# Tuning a nanobody against a bacterial DUF1653 protein

The target was a bacterial DUF1653 domain-containing protein: MHLPPGRYKHFKGNYYQVIGVAKHSETEEPLVVYRSEKDNSLWVRPLAMFTEQVEVNNQLISRFTYLGQDNLSEGI

The starting nanobody, numbered sequentially along its chain: QVQLQESGGGLEQAGDSLRLSCAASGLTEYIYNDGWFRQAPGKEREFVAYINGVSGSTYYTNSVKGRFTISRDNAKNTVYLQMNSLKPEDTAVYYCARAPVGYDNTNSAGYAYWGQGTQVTVSS

Computed backbone of the complex, before any changes:
């Protein structure tokens, strides 16, 4: 099973590109690897936290909302 | 293809309990969440409960909180809805559904796969 690859919107409004899911080499915990579109920084977060819901204004929304995949990049 | 099949619906008295099952078959390409929705006659389909496929975290609509429990048995690829303290207002066709993560899990539009539904009728 895969995390959908592509662009995600964080519930605070910033945009990220998911690169993939890696395993922590010692614990085997799955970690999402993603890049900020704002400053190009590279981040990791546990898969469970990445895929969770958050409460905003008494509504439950995704922490990261999937926006789709753009395959126009050179994915060699 | 993912296929979902509900079972366990029936006619109950108010105050009774009932457990619905949703057997899933087929391959899922992506990580998913599972949910239950219901539709009463003449009403729109409404969210009941979901379970996160990674963490197992659950969420319930207010009218069922404390009475209904969603759970999953990964070995059987089956999702359950335990319905306790049933009320006539719980009468509906109940649907299980599955969605990739990254969608609004309380909105039916985010779910890609649906069962055919099972009728639950609660008499007073």
């Amino acid at each position: 099973m895969h995390l959908p690859p592509g662009r995600y919107k964080h519930f605070k409004g910033n945009y990220y590109q998911v690169i993939g899911v890696a395993k922590h080499s010692e614990t085997e915990e799955p970690l999402v690897v993603y890049r900020s579109e704002k400053d190009n920084s590279l981040w990791v977060r546990p898969l469970a936290m990445f895929t969770e819901q958050v409460e905003v204004n008494n509504q439950l929304i995704s922490r990261f909302t999937y926006l789709g995949q753009d395959n126009l990049s050179e994915g060699i | 293809q993912v296929q979902l099949q509900e079972s366990g619906g029936g006619l109950e008295q108010a105050g009774d309990s009932l457990r619905l099952s949703c057997a899933a078959s087929g391959l899922t390409e992506y990580i998913y969440n599972d949910g239950w929705f219901r539709q009463a006659p003449g009403k729109e389909r409404e969210f009941v409960a979901y379970i996160n496929g990674v963490s197992g975290s659950t969420y319930y609509t207010n009218s069922v909180k404390g009475r209904f429990t969603i759970s999953r048995d990964n070995a059987k690829n089956t999702v359950y809805l335990q319905m306790n303290s049933l009320k006539p207002e719980d009468t509906a066709v109940y649907y299980c559904a599955r969605a990739p993560v990254g969608y609004d899990n309380t909105n039916s539009a985010g779910y890609a796969y649906w069962g055919q539904g099972t009728q639950v009728t609660v008499s007073s």

All structures and outcomes here are computed predictions, and none has been measured in the lab.

## Round 1: S55→G and G102→L

Together, S55→G and G102→L made a poorer predicted binder, and both were dropped. In the nanobody, S55 (CDR2) had hydrogen-bonded to target E52, while G102 (CDR3) had paired backbones with target Y66. The variant could not be placed confidently. Either the missing hydroxyl or leucine's bulk might be responsible.

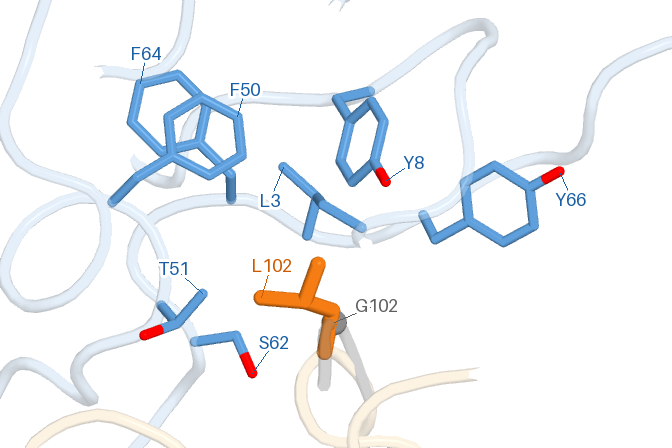
G102→L near target S62, F64 and Y66, with the old side chain gray, the new one orange and target residues blue. Each close-up shows one of several predicted models, with close polar atoms joined by dashes; the description keeps to bonds found in a majority of the models.

## Round 2: Y59→R and G102→A

A poorer predicted binder also came from Y59→R with G102→A. Y59, in CDR2, had rested against target L60, a greasy partner that may suit a ring better than a charge. Alanine might also crowd the backbone pairing with target Y66, but the variant had no reliable pose to check.

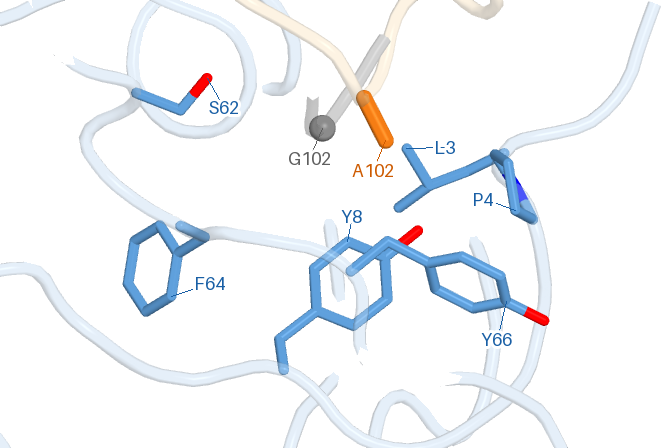
G102→A laid onto the parent's pose, near target Y8, F64 and Y66.

## Round 3: T28→M and I31→W

The CDR1 replacements T28→M and I31→W gave a better predicted binder, which became the parent sequence. Position 28 only grazed target M1 before and after. W31 kept isoleucine's contacts with target M1, H2 and L47, including the backbone hydrogen bond to H2, but lost L3. A broad ring may cover this largely hydrophobic patch well, though neither change was tested alone.

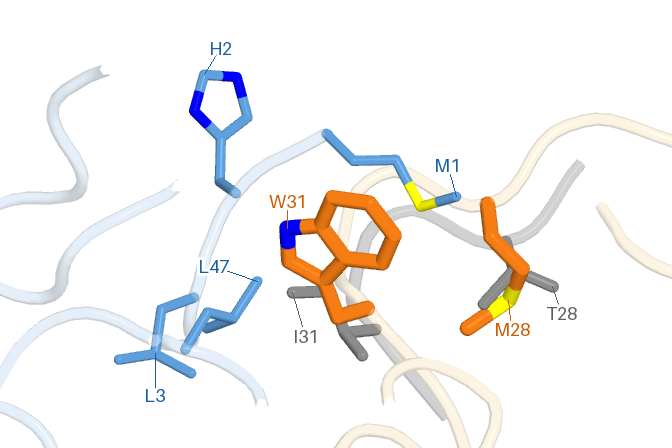
I31→W and T28→M beside target M1, H2, L3 and L47.

## Round 4: E29→D and V54→I

With E29→D and V54→I, the nanobody was a poorer predicted binder, so the parent stayed. E29 had bonded backbone to backbone with target H2, and V54 had nestled against target L47, A48 and T51. Isoleucine may overfill that spot, but the uncertain binding geometry left the cause open.

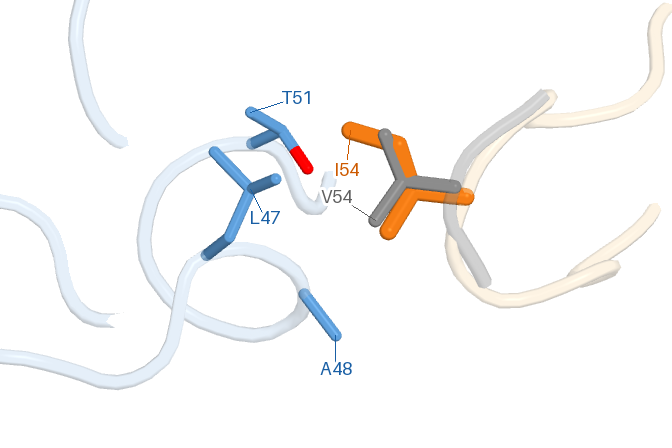
V54→I beside target L47, A48 and T51.

## Round 5: W31→Y and D104→S

Combining W31→Y and D104→S produced a better predicted binder, and both were carried forward. Tyrosine kept tryptophan's contacts, recovered target L3 and added a hydrogen bond to the backbone of target M1. Position 104, in CDR3, had no stable contact either way. Elsewhere, nanobody N52 gained a hydrogen bond to target T51, while Y59 let go of target E52 and Q53. Tyrosine's ring and hydroxyl offer a plausible explanation, although removing aspartate's charge may have contributed.

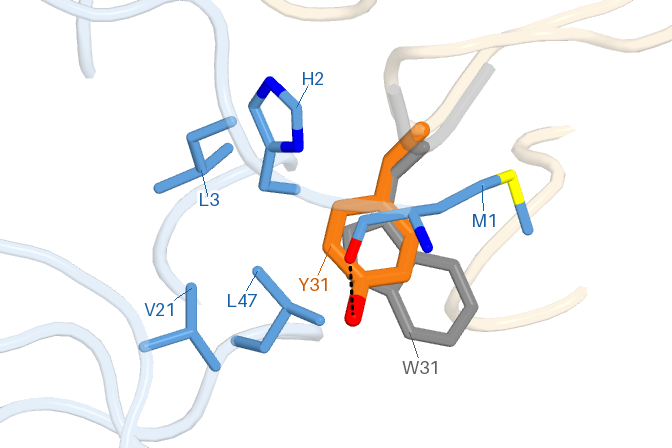
W31→Y among target M1, H2, L3 and L47.

## Round 6: N52→V and N105→H

The variant carrying N52→V and N105→H was a poorer predicted binder. In CDR2, N52 had hydrogen-bonded to both the backbone and side chain of target T51, which valine only brushed. In CDR3, H105 loosened asparagine's contact with target Q53. Nanobody Y50 and Y59 picked up contacts with Q53, apparently too little to compensate.

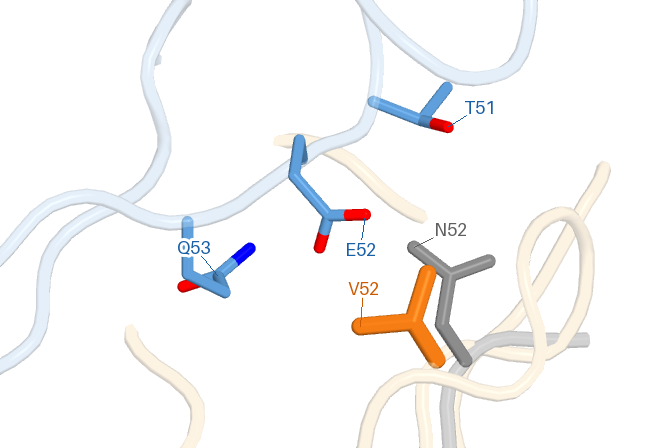
N52→V next to target T51, E52 and Q53.

## Round 7: S57→Y

On its own, S57→Y yielded a poorer predicted binder. This CDR2 serine had hydrogen-bonded to target E52, whereas tyrosine found no lasting partner. Nanobody S55 also lost its bond to E52, and N52 its bond to the side chain of target T51. A hydroxyl seems useful here only on a short side chain.

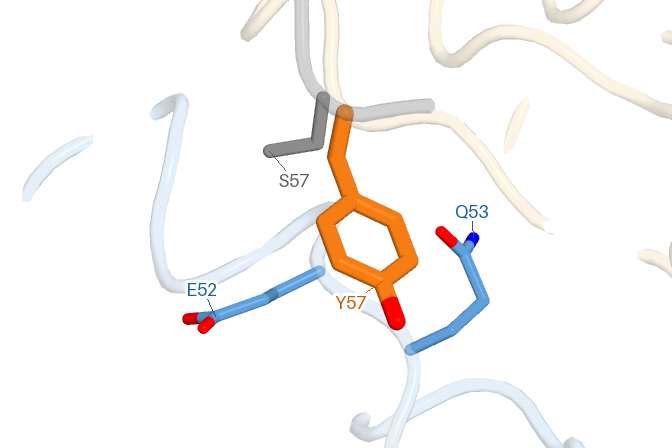
S57→Y near target E52 and Q53.

## Round 8: N52→K

N52→K left a much poorer predicted binder. Asparagine's compact amide had bonded to target T51, but the lysine variant had no dependable placement. Even with the acidic target E52 nearby, a long, charged side chain apparently could not substitute for that close polar fit.

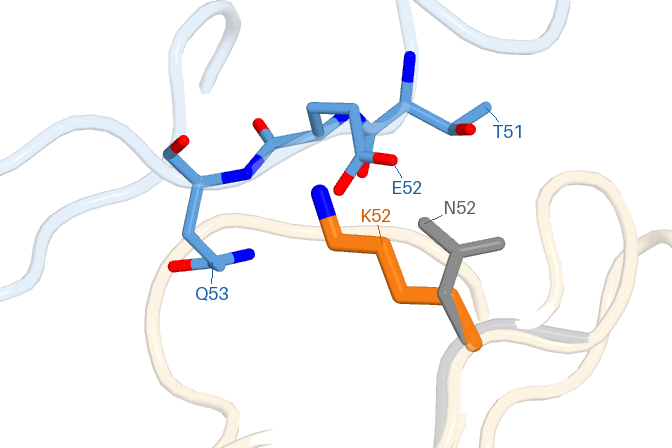
N52→K laid onto the parent's pose, by target T51, E52 and Q53.

## Round 9: G102→K

The single replacement G102→K resulted in a much poorer predicted binder. Glycine had paired with the backbone of target Y66, and lysine, like leucine and alanine in the earlier pairs, left the complex uncertain. Such a close backbone approach probably leaves little room for a side chain.

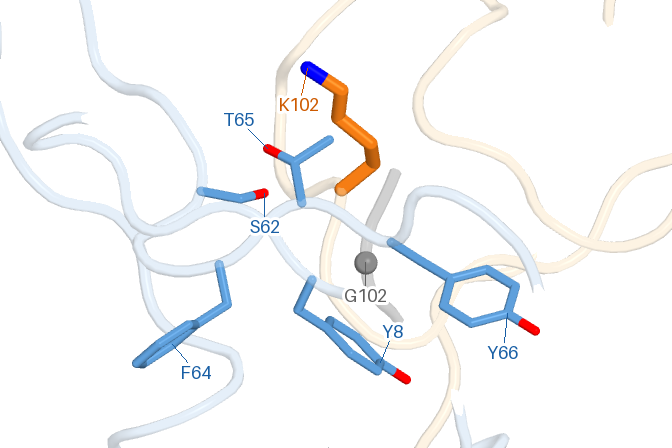
G102→K near target Y8, F64 and Y66.

## Round 10: Y31→L

Y31→L made the design a poorer predicted binder. Leucine still touched target M1, H2, L3 and L47 and kept the backbone pairing with H2, but lost tyrosine's hydrogen bond to M1. Nearby, nanobody Y30 slipped off target L3, and smaller shifts reached N52 and V101. Hydrophobicity alone seems to offer less here than an aromatic ring with a polar tip.

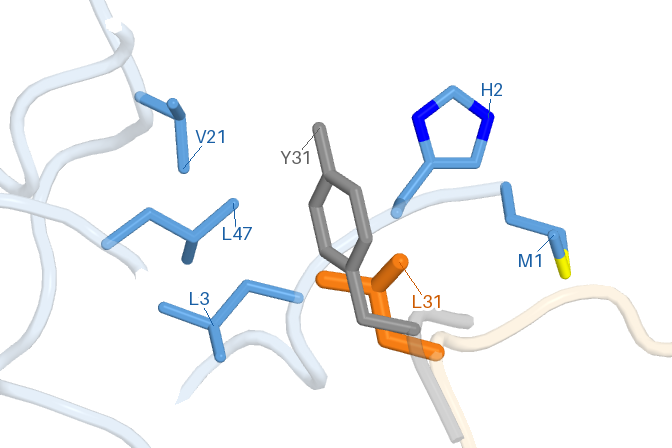
Y31→L among target M1, H2, L3 and L47.

## Round 11: E29→T and Y30→S

A much poorer predicted binder followed from E29→T and Y30→S. Threonine preserved the backbone pairing with target H2. Y30, however, had lain across target H2, L3, P4 and P5, and serine reached only P4. Rings stack well against prolines, so that lost surface is the likelier cause, though the replacements were not separated.

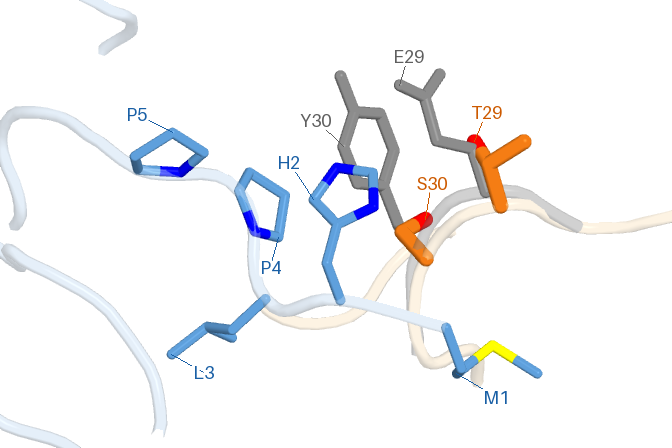
Y30→S and E29→T along target H2, L3, P4 and P5.

## Round 12: S55→L

After S55→L, the nanobody was a much poorer predicted binder. Serine had touched target A48 and hydrogen-bonded to target E52. Leucine touched both but could not supply the bond, and nanobody Y31 and N52 lost contacts too. Putting a hydrocarbon against a carboxylate that had a polar partner was probably costly.

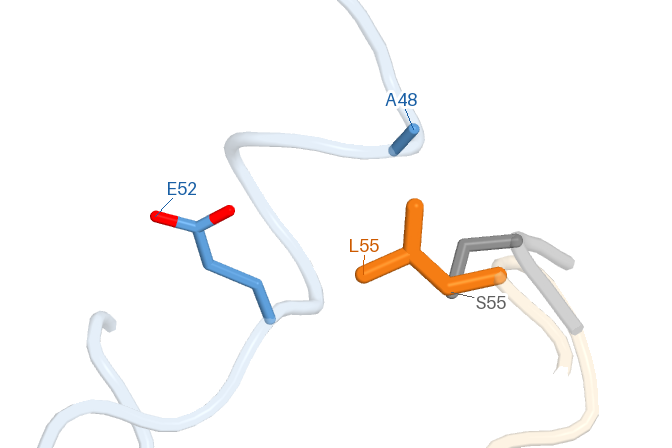
S55→L beside target A48 and E52.

## Round 13: M28→W and V101→I

Pairing M28→W with V101→I gave a much poorer predicted binder. W28 merely skimmed target M1, as methionine had. In CDR3, I101 kept valine's contact with target T51 and added L3. Contacts with target Q53 grew, but nanobody Y31, Y50 and Y103 lost interactions with target M1, L60 and S62, respectively. Extra bulk may have nudged the loops out of place.

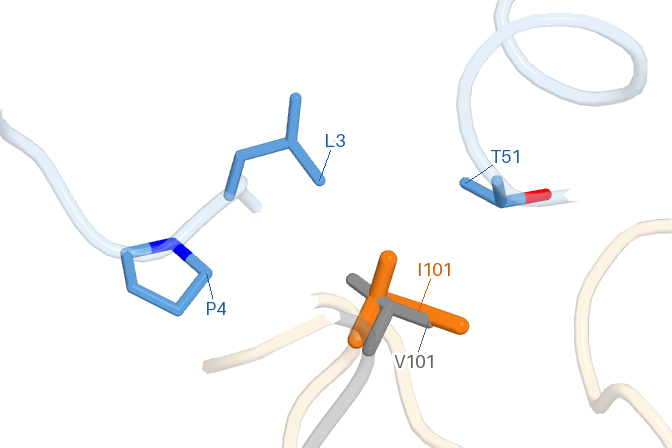
V101→I near target L3, P4 and T51.

## Round 14: Y31→L and A99→F

Y31→L plus A99→F was a much poorer predicted binder. Leucine again lost the hydrogen bond to target M1, and this time neither it nor nanobody Y30 reached target L3. Position 99 had no consistent target contact before or after. The drop exceeded that of Y31→L alone, suggesting that phenylalanine disturbed CDR3 indirectly.

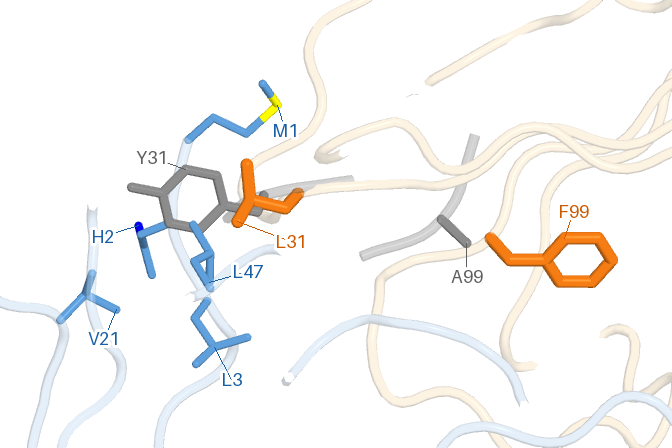
Y31→L and A99→F, with target M1, H2, L3 and L47.

## Round 15: Y31→P and V54→L

Introducing Y31→P and V54→L led to a much poorer predicted binder. No trustworthy pose emerged. Proline lacks both tyrosine's aromatic ring and a backbone NH, which could undo the pairing with target H2. Leucine may also have crowded target L47 and A48, where valine had sat.

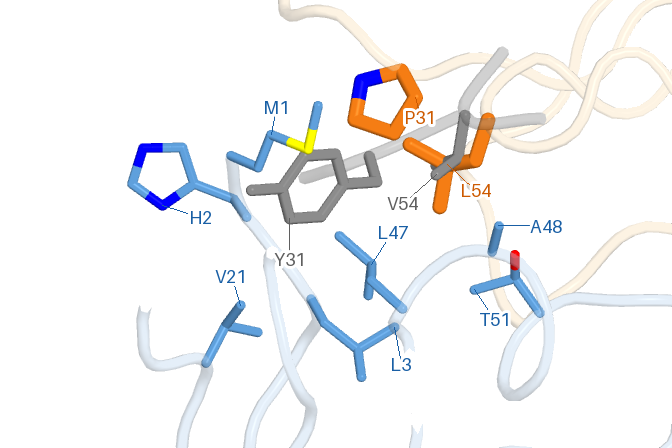
Y31→P and V54→L near target M1, H2, L47 and A48.

## Round 16: Y32→R

With Y32→R alone, the design became a much poorer predicted binder. This CDR1 tyrosine had leaned against target M1, and the arginine variant could not be positioned with confidence. A positive charge may suit the methionine poorly, or the ring may have helped shape the loop.

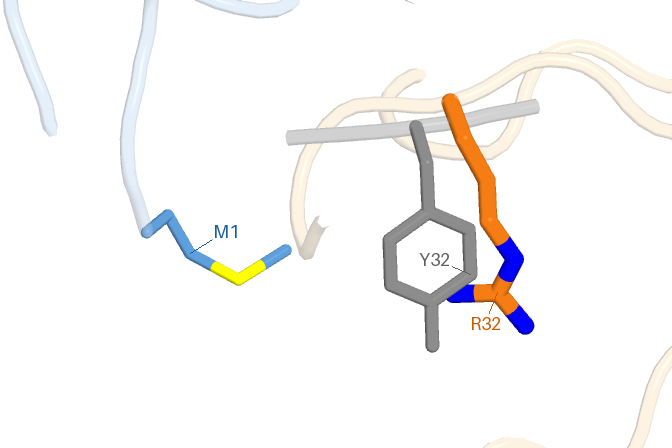
Y32→R beside target M1.

## Round 17: Y30→K

Y30→K turned the parent into a much poorer predicted binder. Tyrosine had covered target H2 through P5, while lysine produced no convincing pose. Taken with the serine variant, this suggests that the stretch needs a broad, flat partner.

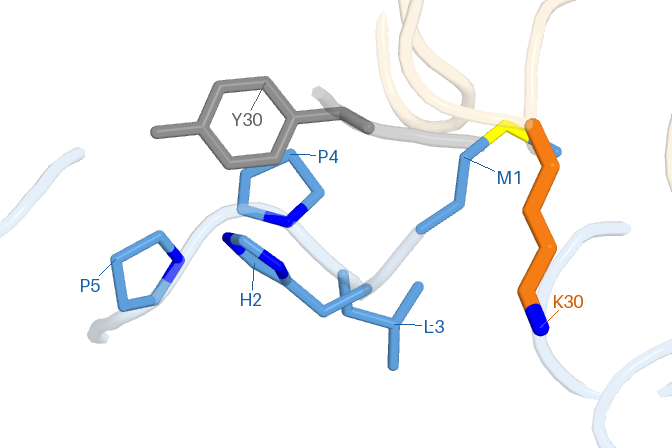
Y30→K laid onto the parent's pose, along target H2, L3, P4 and P5.

## Round 18: N105→A

N105→A delivered a much better predicted binder and was kept. Alanine retained asparagine's contact with target Q53 and added a hydrogen bond to it through its own backbone. Nanobody Y103 switched its backbone bond from target S62 to Q53, and Y59 gained contact with Q53 and a bond to its backbone, while Y50 left target L60. The smaller side chain probably let the loops close around Q53, consistent with the looser contact seen for histidine.

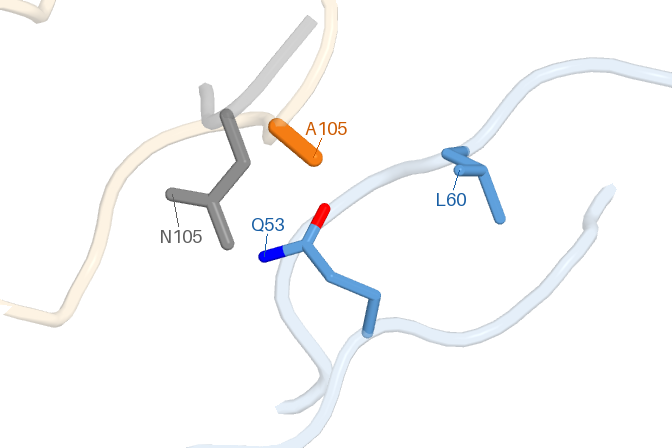
N105→A near target Q53 and L60.

## What this target wants from a binder

The best design came from round 18. It carried T28→M, I31→Y, D104→S and N105→A, and was a much better predicted binder than the start, with a confidently modelled interface.

Its sequence: QVQLQESGGGLEQAGDSLRLSCAASGLMEYYYNDGWFRQAPGKEREFVAYINGVSGSTYYTNSVKGRFTISRDNAKNTVYLQMNSLKPEDTAVYYCARAPVGYSATNSAGYAYWGQGTQVTVSS

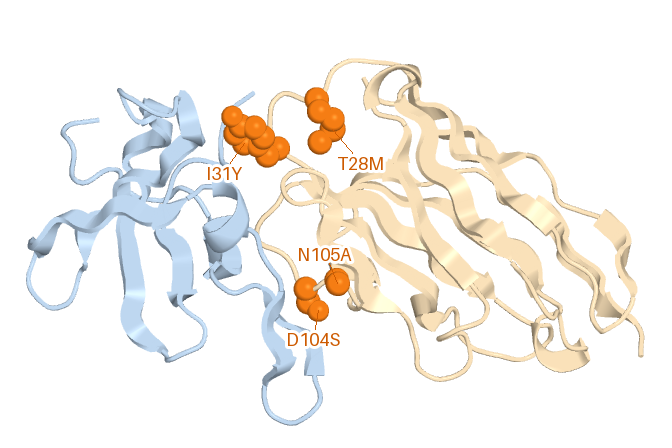
The final complex, with the target pale blue, the nanobody pale orange and side chains that differ from the start as orange spheres.

In CDR1, the predictions favor tyrosines at 30, 31 and 32 to cover the target's N-terminal stretch, with the backbones of 29 and 31 paired to target H2. The bond from Y31 to target M1 was absent from the final model, so the ring may matter more than its hydroxyl.

In CDR2, they favor short polar side chains: N52 for target T51, and S55 and S57 for target E52. V54 against target L47 and A48, and Y59 against Q53 and L60, look worth keeping, though neither was varied alone.

In CDR3, they favor glycine at 102 against target Y66 and alanine at 105, where the loop's backbone bonds to target Q53. The modelled designs fared worse with positive charges in place of CDR1 rings, with lost hydrogen-bond partners for target T51 and E52, and with added bulk where the two chains approach closely.